# Side-chain swaps in a minibinder against a YdhG-like domain-containing protein

Target, a YdhG-like domain-containing protein: MSSTKTGFSDEERAAMQQRAEELRSTKGLKGAARLAKELESCVEAIDALEGTDQQVASALHRIVTEVAPDLAPKTWYGFPSYARGGNVVVFYQPASKFDTRYGTVGFQQDAALDDGPMWATSFAVVDVTDDVERRLRELVAKAAGTA

Starting minibinder: QSRKEEFIESIFDEMEDFSPLFNNPEAKFIFDEFFEKLVDAEDGDFDDDEFDDKQDELEKIAKKLEKLRR

Here is the predicted structure of the unmutated complex.
């Protein structure tokens, strides 16, 4: 136990509030209207980032649009995220959100990254080089099942 | 309304019990189920006669998180 016995940190409470608001803002929206609202929220989340976080989030957004267009943009606990049928497949967790040394490109259980009995699902990113972009395109295509 | 506030309080109590799991990616998907119950309760007519059934739903969500806690 940490010195706070409440269970949730201030950052975690903010993420919980963002998640509830994400669900409130799309409740009752269907089809194209829901997708448009979720895309708007995703772009707003990316635009609010700075520096390397914005560069990585922007690159991921472009990559998904190009190699995995069936994944729909949204936010998920405030993270730029890309989902199939509402289930997040890949997301970007900004370094600035938790004041960490790196941002994270993460893949969830619906991502088709299986490689025998073990595979990576989370990647630290500190720069968007040509090699990083190439690697992310390969990962996203595989995760979405388009590879 | 009288049982609605009690149900919403139960949602937060259940989530707090599992707070150490919040940053586990699998757990985040399960926490989404609590937020869906919260938003539904806030937005719609809450039928007090359904209270026990709704509490049972929360218990099912908590069991999913309990499997991750080991």
């Amino acid at each position: 136990m940490s010195s706070t016995k409440t269970g949730f940190s201030d950052e975690e409470r903010a993420a919980m509030q963002q998640r509830a608001e994400e669900l409130r803002s799309t409740k009752g929206l269907k089809g194209a209207a829901r997708l448009a609202k979720e895309l708007e929220s995703c772009v707003e989340a990316i635009d609010a980032l700075e520096g390397t976080d914005q560069q990585v989030a922007s690159a991921l957004h472009r990559i998904v649009t190009e190699v995995a267009p069936d994944l729909a943009p949204k936010t998920w606990y405030g993270f730029p995220s890309y989902a199939r049928g509402g289930n997040v497949v890949v997301f970007y967790q900004p370094a600035s959100k938790f004041d960490t040394r790196y941002g994270t490109v993460g893949f969830q259980q619906d991502a088709a990254l299986d490689d025998g009995p073990m595979w990576a699902t989370s990647f630290a990113v500190v720069d968007v080089t040509d090699d990083v972009e190439r690697r992310l395109r390969e990962l996203v295509a595989k995760a979405a099942g388009t590879a | 309304q009288s049982r609605k506030e009690e149900f919403i309080e139960s949602i937060f109590d259940e989530m707090e019990d599992f707070s150490p799991l919040f940053n586990n990616p699998e757990a985040k998907f399960i926490f989404d189920e609590f937020f869906e119950k919260l938003v539904d309760a806030e937005d719609g007519d809450f039928d007090d006669d359904e209270f026990d059934d709704k509490q049972d739903e929360l218990e099912k969500i908590a069991k999913k998180l309990e499997k991750l806690r080991r």

Nothing here is measured in a lab: every structure and outcome comes from computer prediction.

## Step 1: N23E and N24S

Binder loop residue N23 hydrogen-bonds to target E12, while its neighbour N24 makes no lasting contact. True or false: with N23E and N24S, the binder is predicted to bind less well than the parent sequence, the best design so far?

Prediction: False; it binds about as well, and the parent stays. E23 only grazes target E12 and S24 remains free, so the hydrogen bond seems dispensable.

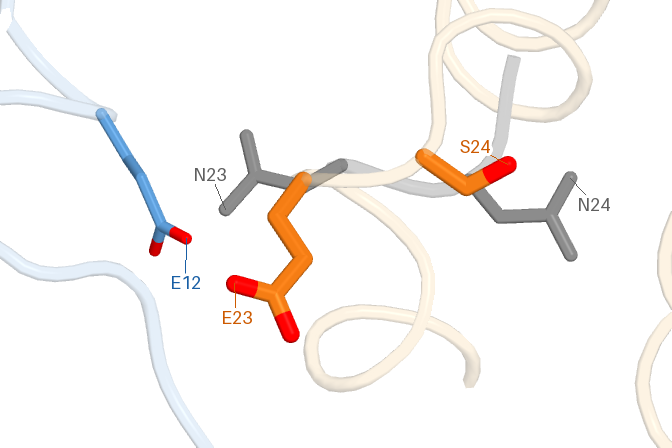
N23E and N24S near target E12, with old side chains gray, new ones orange and target residues blue. Each close-up shows one of several predicted models, with close polar atoms joined by dashes; only those that persist from model to model count as bonds in the text.

## Step 2: F22L and K28R

In helix 1, binder F22 nestles among target F8, E12, A15, M16 and Y77. In helix 2, K28 lies against target W76 and Y77, hydrogen-bonding to Y77 through its backbone. In the model, do F22L and K28R tighten or loosen the complex?

Prediction: They loosen it greatly, leaving no reliable pose. Leucine may underfill the ring's pocket, though arginine could share the blame.

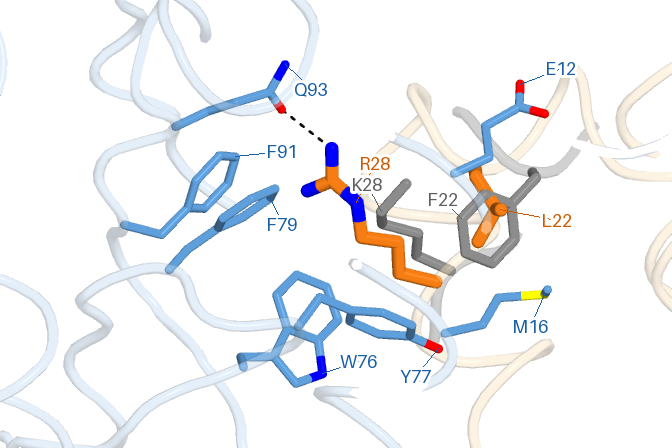
F22L and K28R with target E12, M16, W76 and Y77.

## Step 3: V39F and D43Q

Further along helix 2, binder V39 touches target L23, R24 and K27, and D43 also meets K27. How do V39F and D43Q affect predicted affinity?

Prediction: Affinity falls sharply, and the binder cannot be placed with confidence. Phenylalanine may crowd the site, and glutamine removes a negative charge beside a lysine.

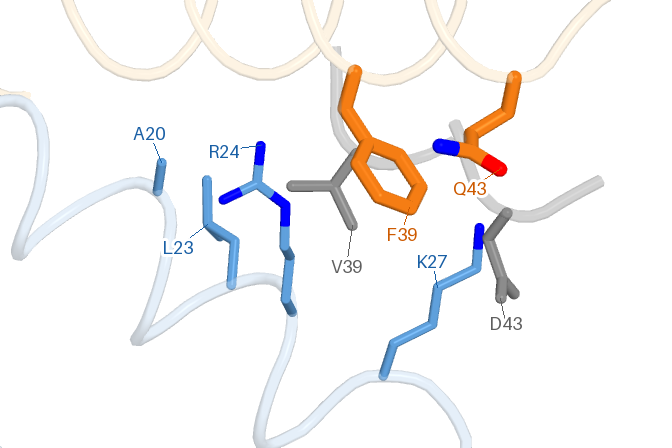
V39F and D43Q with target L23, R24 and K27.

## Step 4: E16T and F35W

Binder E16 rests on target T6 and F8, and F35 on target M16, R19 and Y77. Would the E16T, F35W variant be expected to bind more weakly or more strongly than the parent?

Prediction: Much more weakly, most likely, with no dependable pose. Tryptophan may be too bulky, or threonine may unsettle helix 1.

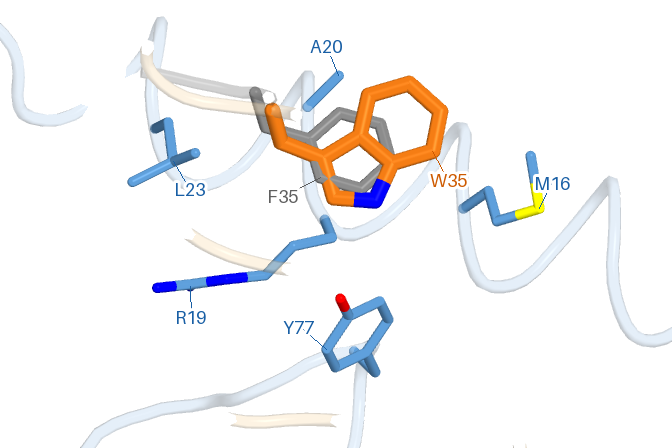
F35W with target M16, R19 and Y77.

## Step 5: E16R and F35L

The same binder residues change: E16, beside target T6 and F8, and F35, against target M16, R19 and Y77. Would you expect E16R and F35L to destabilise the complex?

Prediction: No, stability likely stays about the same, and the parent is retained. R16 skims the target loop, and L35 keeps only target R19. Binder F31 and V39 gain target F8 and A20 respectively, perhaps compensating.

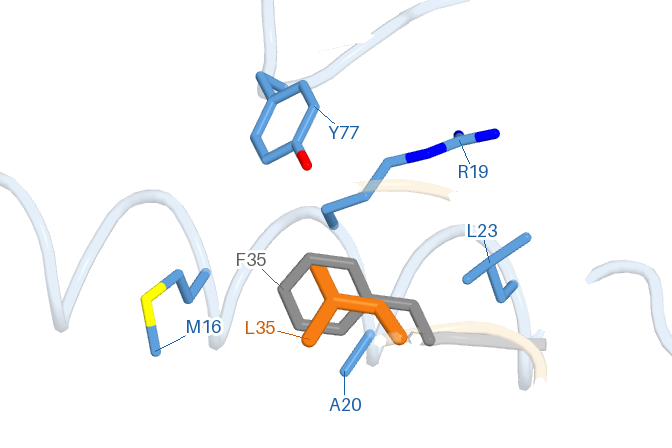
F35L with target M16, R19 and Y77.

## Step 6: V39K and E42M

Binder V39 sits against target L23, R24 and K27, while E42 forms a salt bridge with R24. True or false: with V39K and E42M, predicted binding falls below the parent's?

Prediction: True, far below, and no trustworthy pose emerges. Adding a positive charge and removing a negative one probably suits this basic patch poorly.

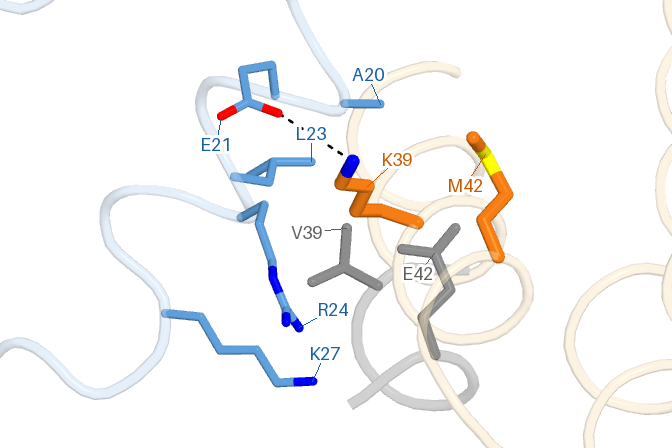
V39K and E42M with target L23, R24 and K27.

## Step 7: S19I and F35V

Binder S19 lies on target G7 and F8, hydrogen-bonding to G7's backbone, and F35 covers target M16, R19 and Y77. Do S19I and F35V tighten or loosen the modelled complex?

Prediction: They loosen it. I19 keeps both neighbours but lacks the bonding hydroxyl, and V35 shifts to target R19, A20 and L23. Both new residues are β-branched, which may strain their helices.

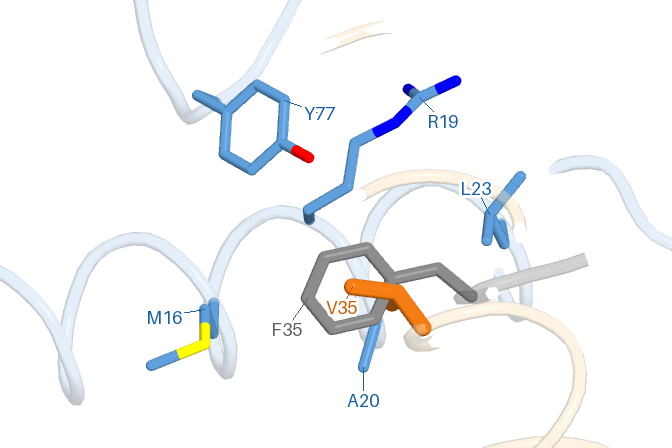
F35V with target R19, A20 and L23.

## Step 8: S19F and D32Y

Binder S19 sits against target G7 and F8. D32 forms a salt bridge with target R19 and hydrogen bonds with W76 and Y77. What do S19F and D32Y do to computed affinity?

Prediction: It drops steeply, with no credible pose. Two large rings probably cannot fit where small polar groups approach the target closely.

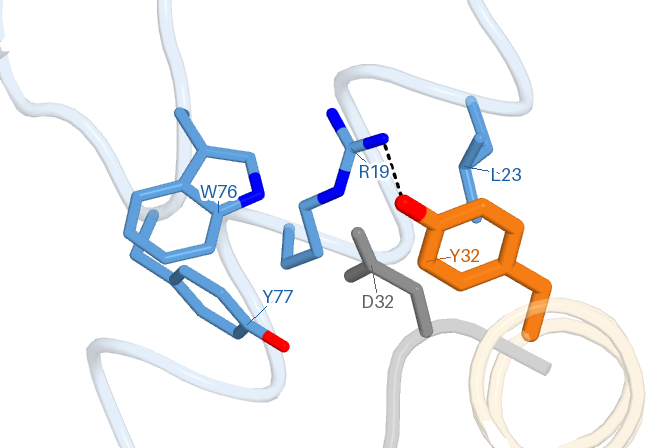
D32Y with target R19, W76 and Y77.

## Step 9: K28V and E36M

Binder K28 lies along target W76 and Y77, while E36 just brushes target L23. Is the K28V, E36M variant predicted to bind more weakly or more strongly?

Prediction: More weakly, most likely. M36 settles on target L23, but V28 keeps only W76, losing the backbone bond to Y77. Valine may be too short to replace lysine's long stem.

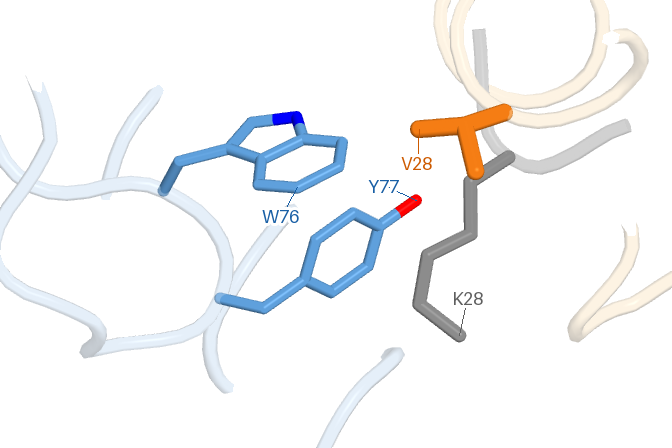
K28V with target W76 and Y77.

## Step 10: P25Y and R70Q

Binder P25, at the start of helix 2, hardly reaches target Q108, and terminal R70 has no stable contact. Would you expect P25Y and R70Q to destabilise the complex?

Prediction: No, it is likely stabilised, and this becomes the parent. Y25 lies against target F91 and Q108 and hydrogen-bonds to Q93, while binder D43 gains a salt bridge with target K27. Q70 stays free, so tyrosine's reach is the likelier cause, though it is not tested alone.

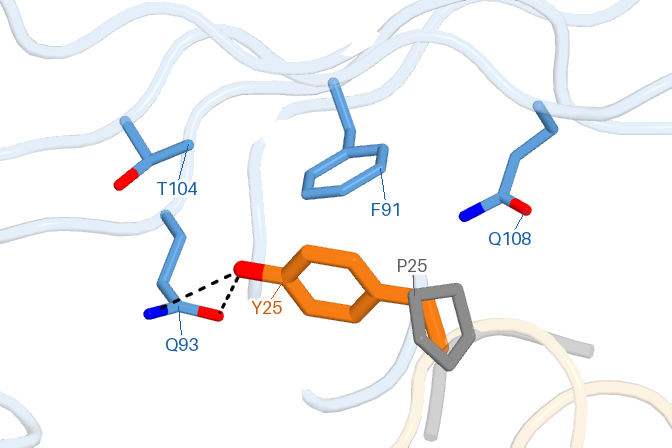
P25Y with target F91, Q93 and Q108.

## Step 11: F29Y and D32S

Binder F29 now touches target W76, V88 and Q108, while D32 pairs with target R19 and hydrogen-bonds to W76. True or false: with F29Y and D32S, the binder is predicted to bind less well than its parent?

Prediction: False; it binds far better, and both swaps join the parent sequence. Y29 rests on target W76 and N87 and hydrogen-bonds to Q108 and V88's backbone. S32 hydrogen-bonds to target R19 and, through its backbone, to Y77. Binder Y25 trades target F91 for Q109. The added hydroxyl at 29 may satisfy polar partners while serine lets the helix sit closer, but their shares cannot be separated.

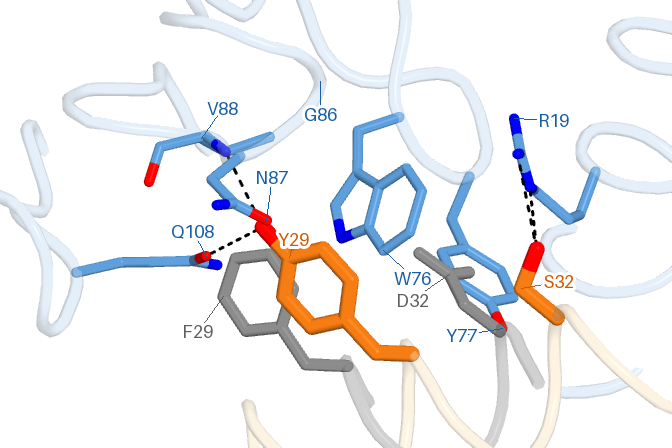
F29Y and D32S with target R19, W76, Y77, V88 and Q108.

## Step 12: F22M and K28M

Binder F22 fills the pocket between target F8, E12, A15, M16 and Y77, and K28 holds Y77. In the model, do F22M and K28M tighten or loosen the complex?

Prediction: They loosen it greatly. M28 spreads over target W76, Y77 and F79, but M22 leaves the pocket for F98 and T100, keeping a backbone bond to E12. Flexible methionine seems a poor substitute for the flat ring.

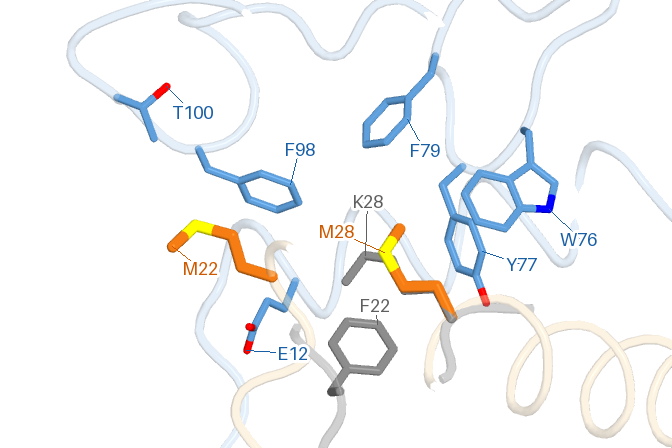
F22M and K28M with target E12, Y77, F98 and T100, the old binder laid onto the new pose.

## Step 13: L21A and F22M

Binder L21 makes no persistent contact, whereas F22 occupies the pocket around target F8, M16 and Y77. How do L21A and F22M affect predicted affinity?

Prediction: Affinity decreases sharply. A21 stays free and M22 retains only target E12 and Y77. Every pair that replaces F22 fares badly, suggesting that the ring matters.

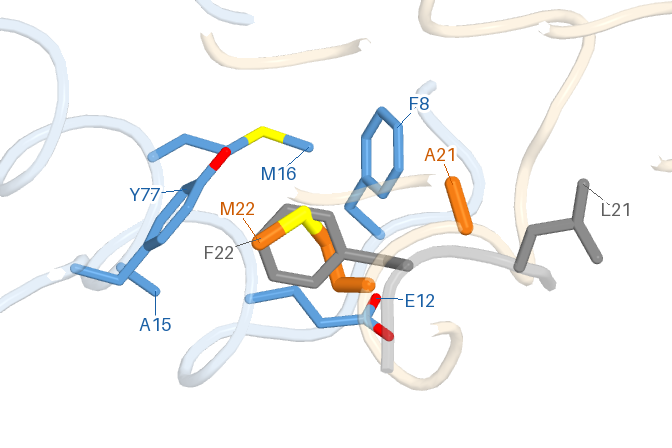
F22M and L21A with target F8, E12, M16 and Y77.

## Step 14: K28M and F51I

Binder K28 leans on and backbone-bonds to target Y77, while F51, in helix 3, stays clear of the target. Would the K28M, F51I variant be expected to bind more weakly or more strongly?

Prediction: More weakly, most likely. M28 adds target W76 and F79, yet binder Y25 loses target Q109 and Y29 loses N87. Methionine may shift these tyrosines, or I51, still off the interface, may disturb the binder's fold.

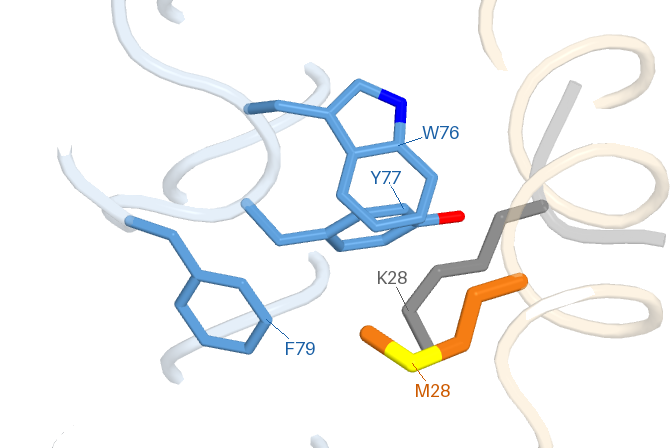
K28M with target W76, Y77 and F79.

## Step 15: K28M and E36Q

Binder K28 contacts target Y77, and E36 rests on target L23. Would you expect K28M and E36Q to destabilise the complex?

Prediction: Yes, probably severely. M28 makes the same contacts as in step 14, and Q36 keeps target L23. The contacts do not explain the larger drop, though losing a negative charge near a basic helix may contribute.

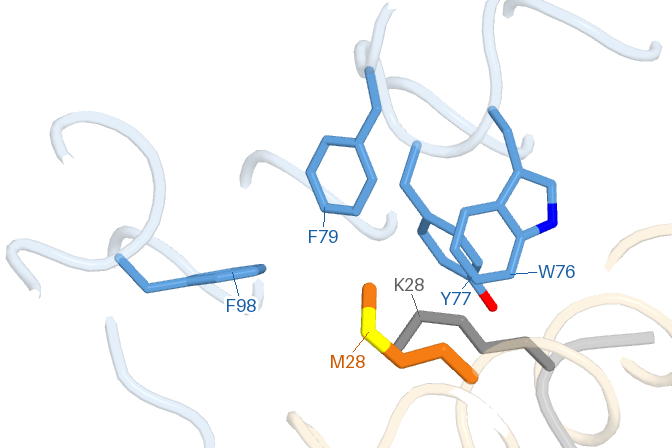
K28M with target W76, Y77, F79 and F98.

## Step 16: S19P and Y29A

Binder S19 touches target G7 and F8. Y29 lies on target W76 and N87 and hydrogen-bonds to V88 and Q108. True or false: with S19P and Y29A, predicted binding is weaker than the parent's?

Prediction: True, much weaker. P19 keeps its contacts but may kink helix 1, while A29 scarcely reaches target W76 and Q108 and loses both hydrogen bonds.

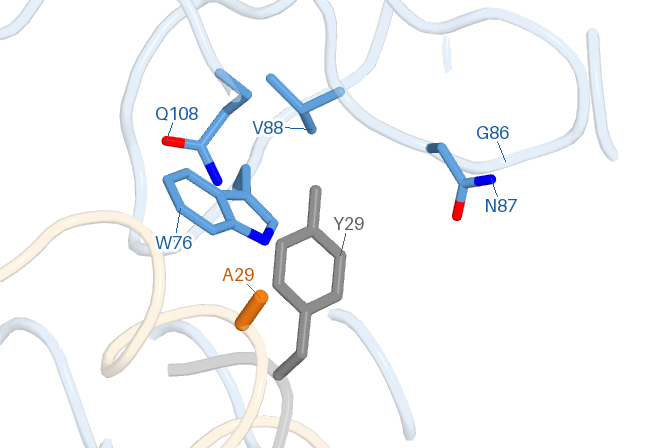
Y29A with target W76, N87, V88 and Q108.

## What this target wants

The best design, from step 11, carries P25Y, F29Y, D32S and R70Q and is predicted to bind far better than the start.

Final minibinder: QSRKEEFIESIFDEMEDFSPLFNNYEAKYIFSEFFEKLVDAEDGDFDDDEFDDKQDELEKIAKKLEKLRQ

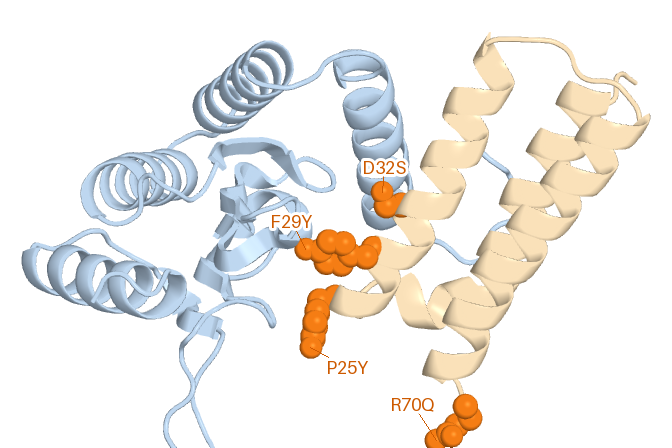
The final complex, target pale blue and binder pale orange, with changed side chains as orange spheres.

Since all swaps come in pairs, preferences at single positions are inferences. The predictions favor phenylalanine at binder position 22, in the pocket around target F8, M16 and Y77. They favor tyrosines at 25 and 29, offering rings and hydroxyls to the surface around target Q108. Small polar serine suits 19, beside target G7, and 32, beside target R19. Lysine remains the choice at 28, against target Y77, and phenylalanine or leucine fits 35. Compact V39 and the acids E36, D40, E42 and D43 suit the stretch around target L23, R24 and K27.

The predictions disfavor losing the rings at 22 or 29, replacing K28, adding bulk at 32, 35 or 39, putting proline or large hydrophobic residues at 19, and removing negative charge opposite the target's basic patch.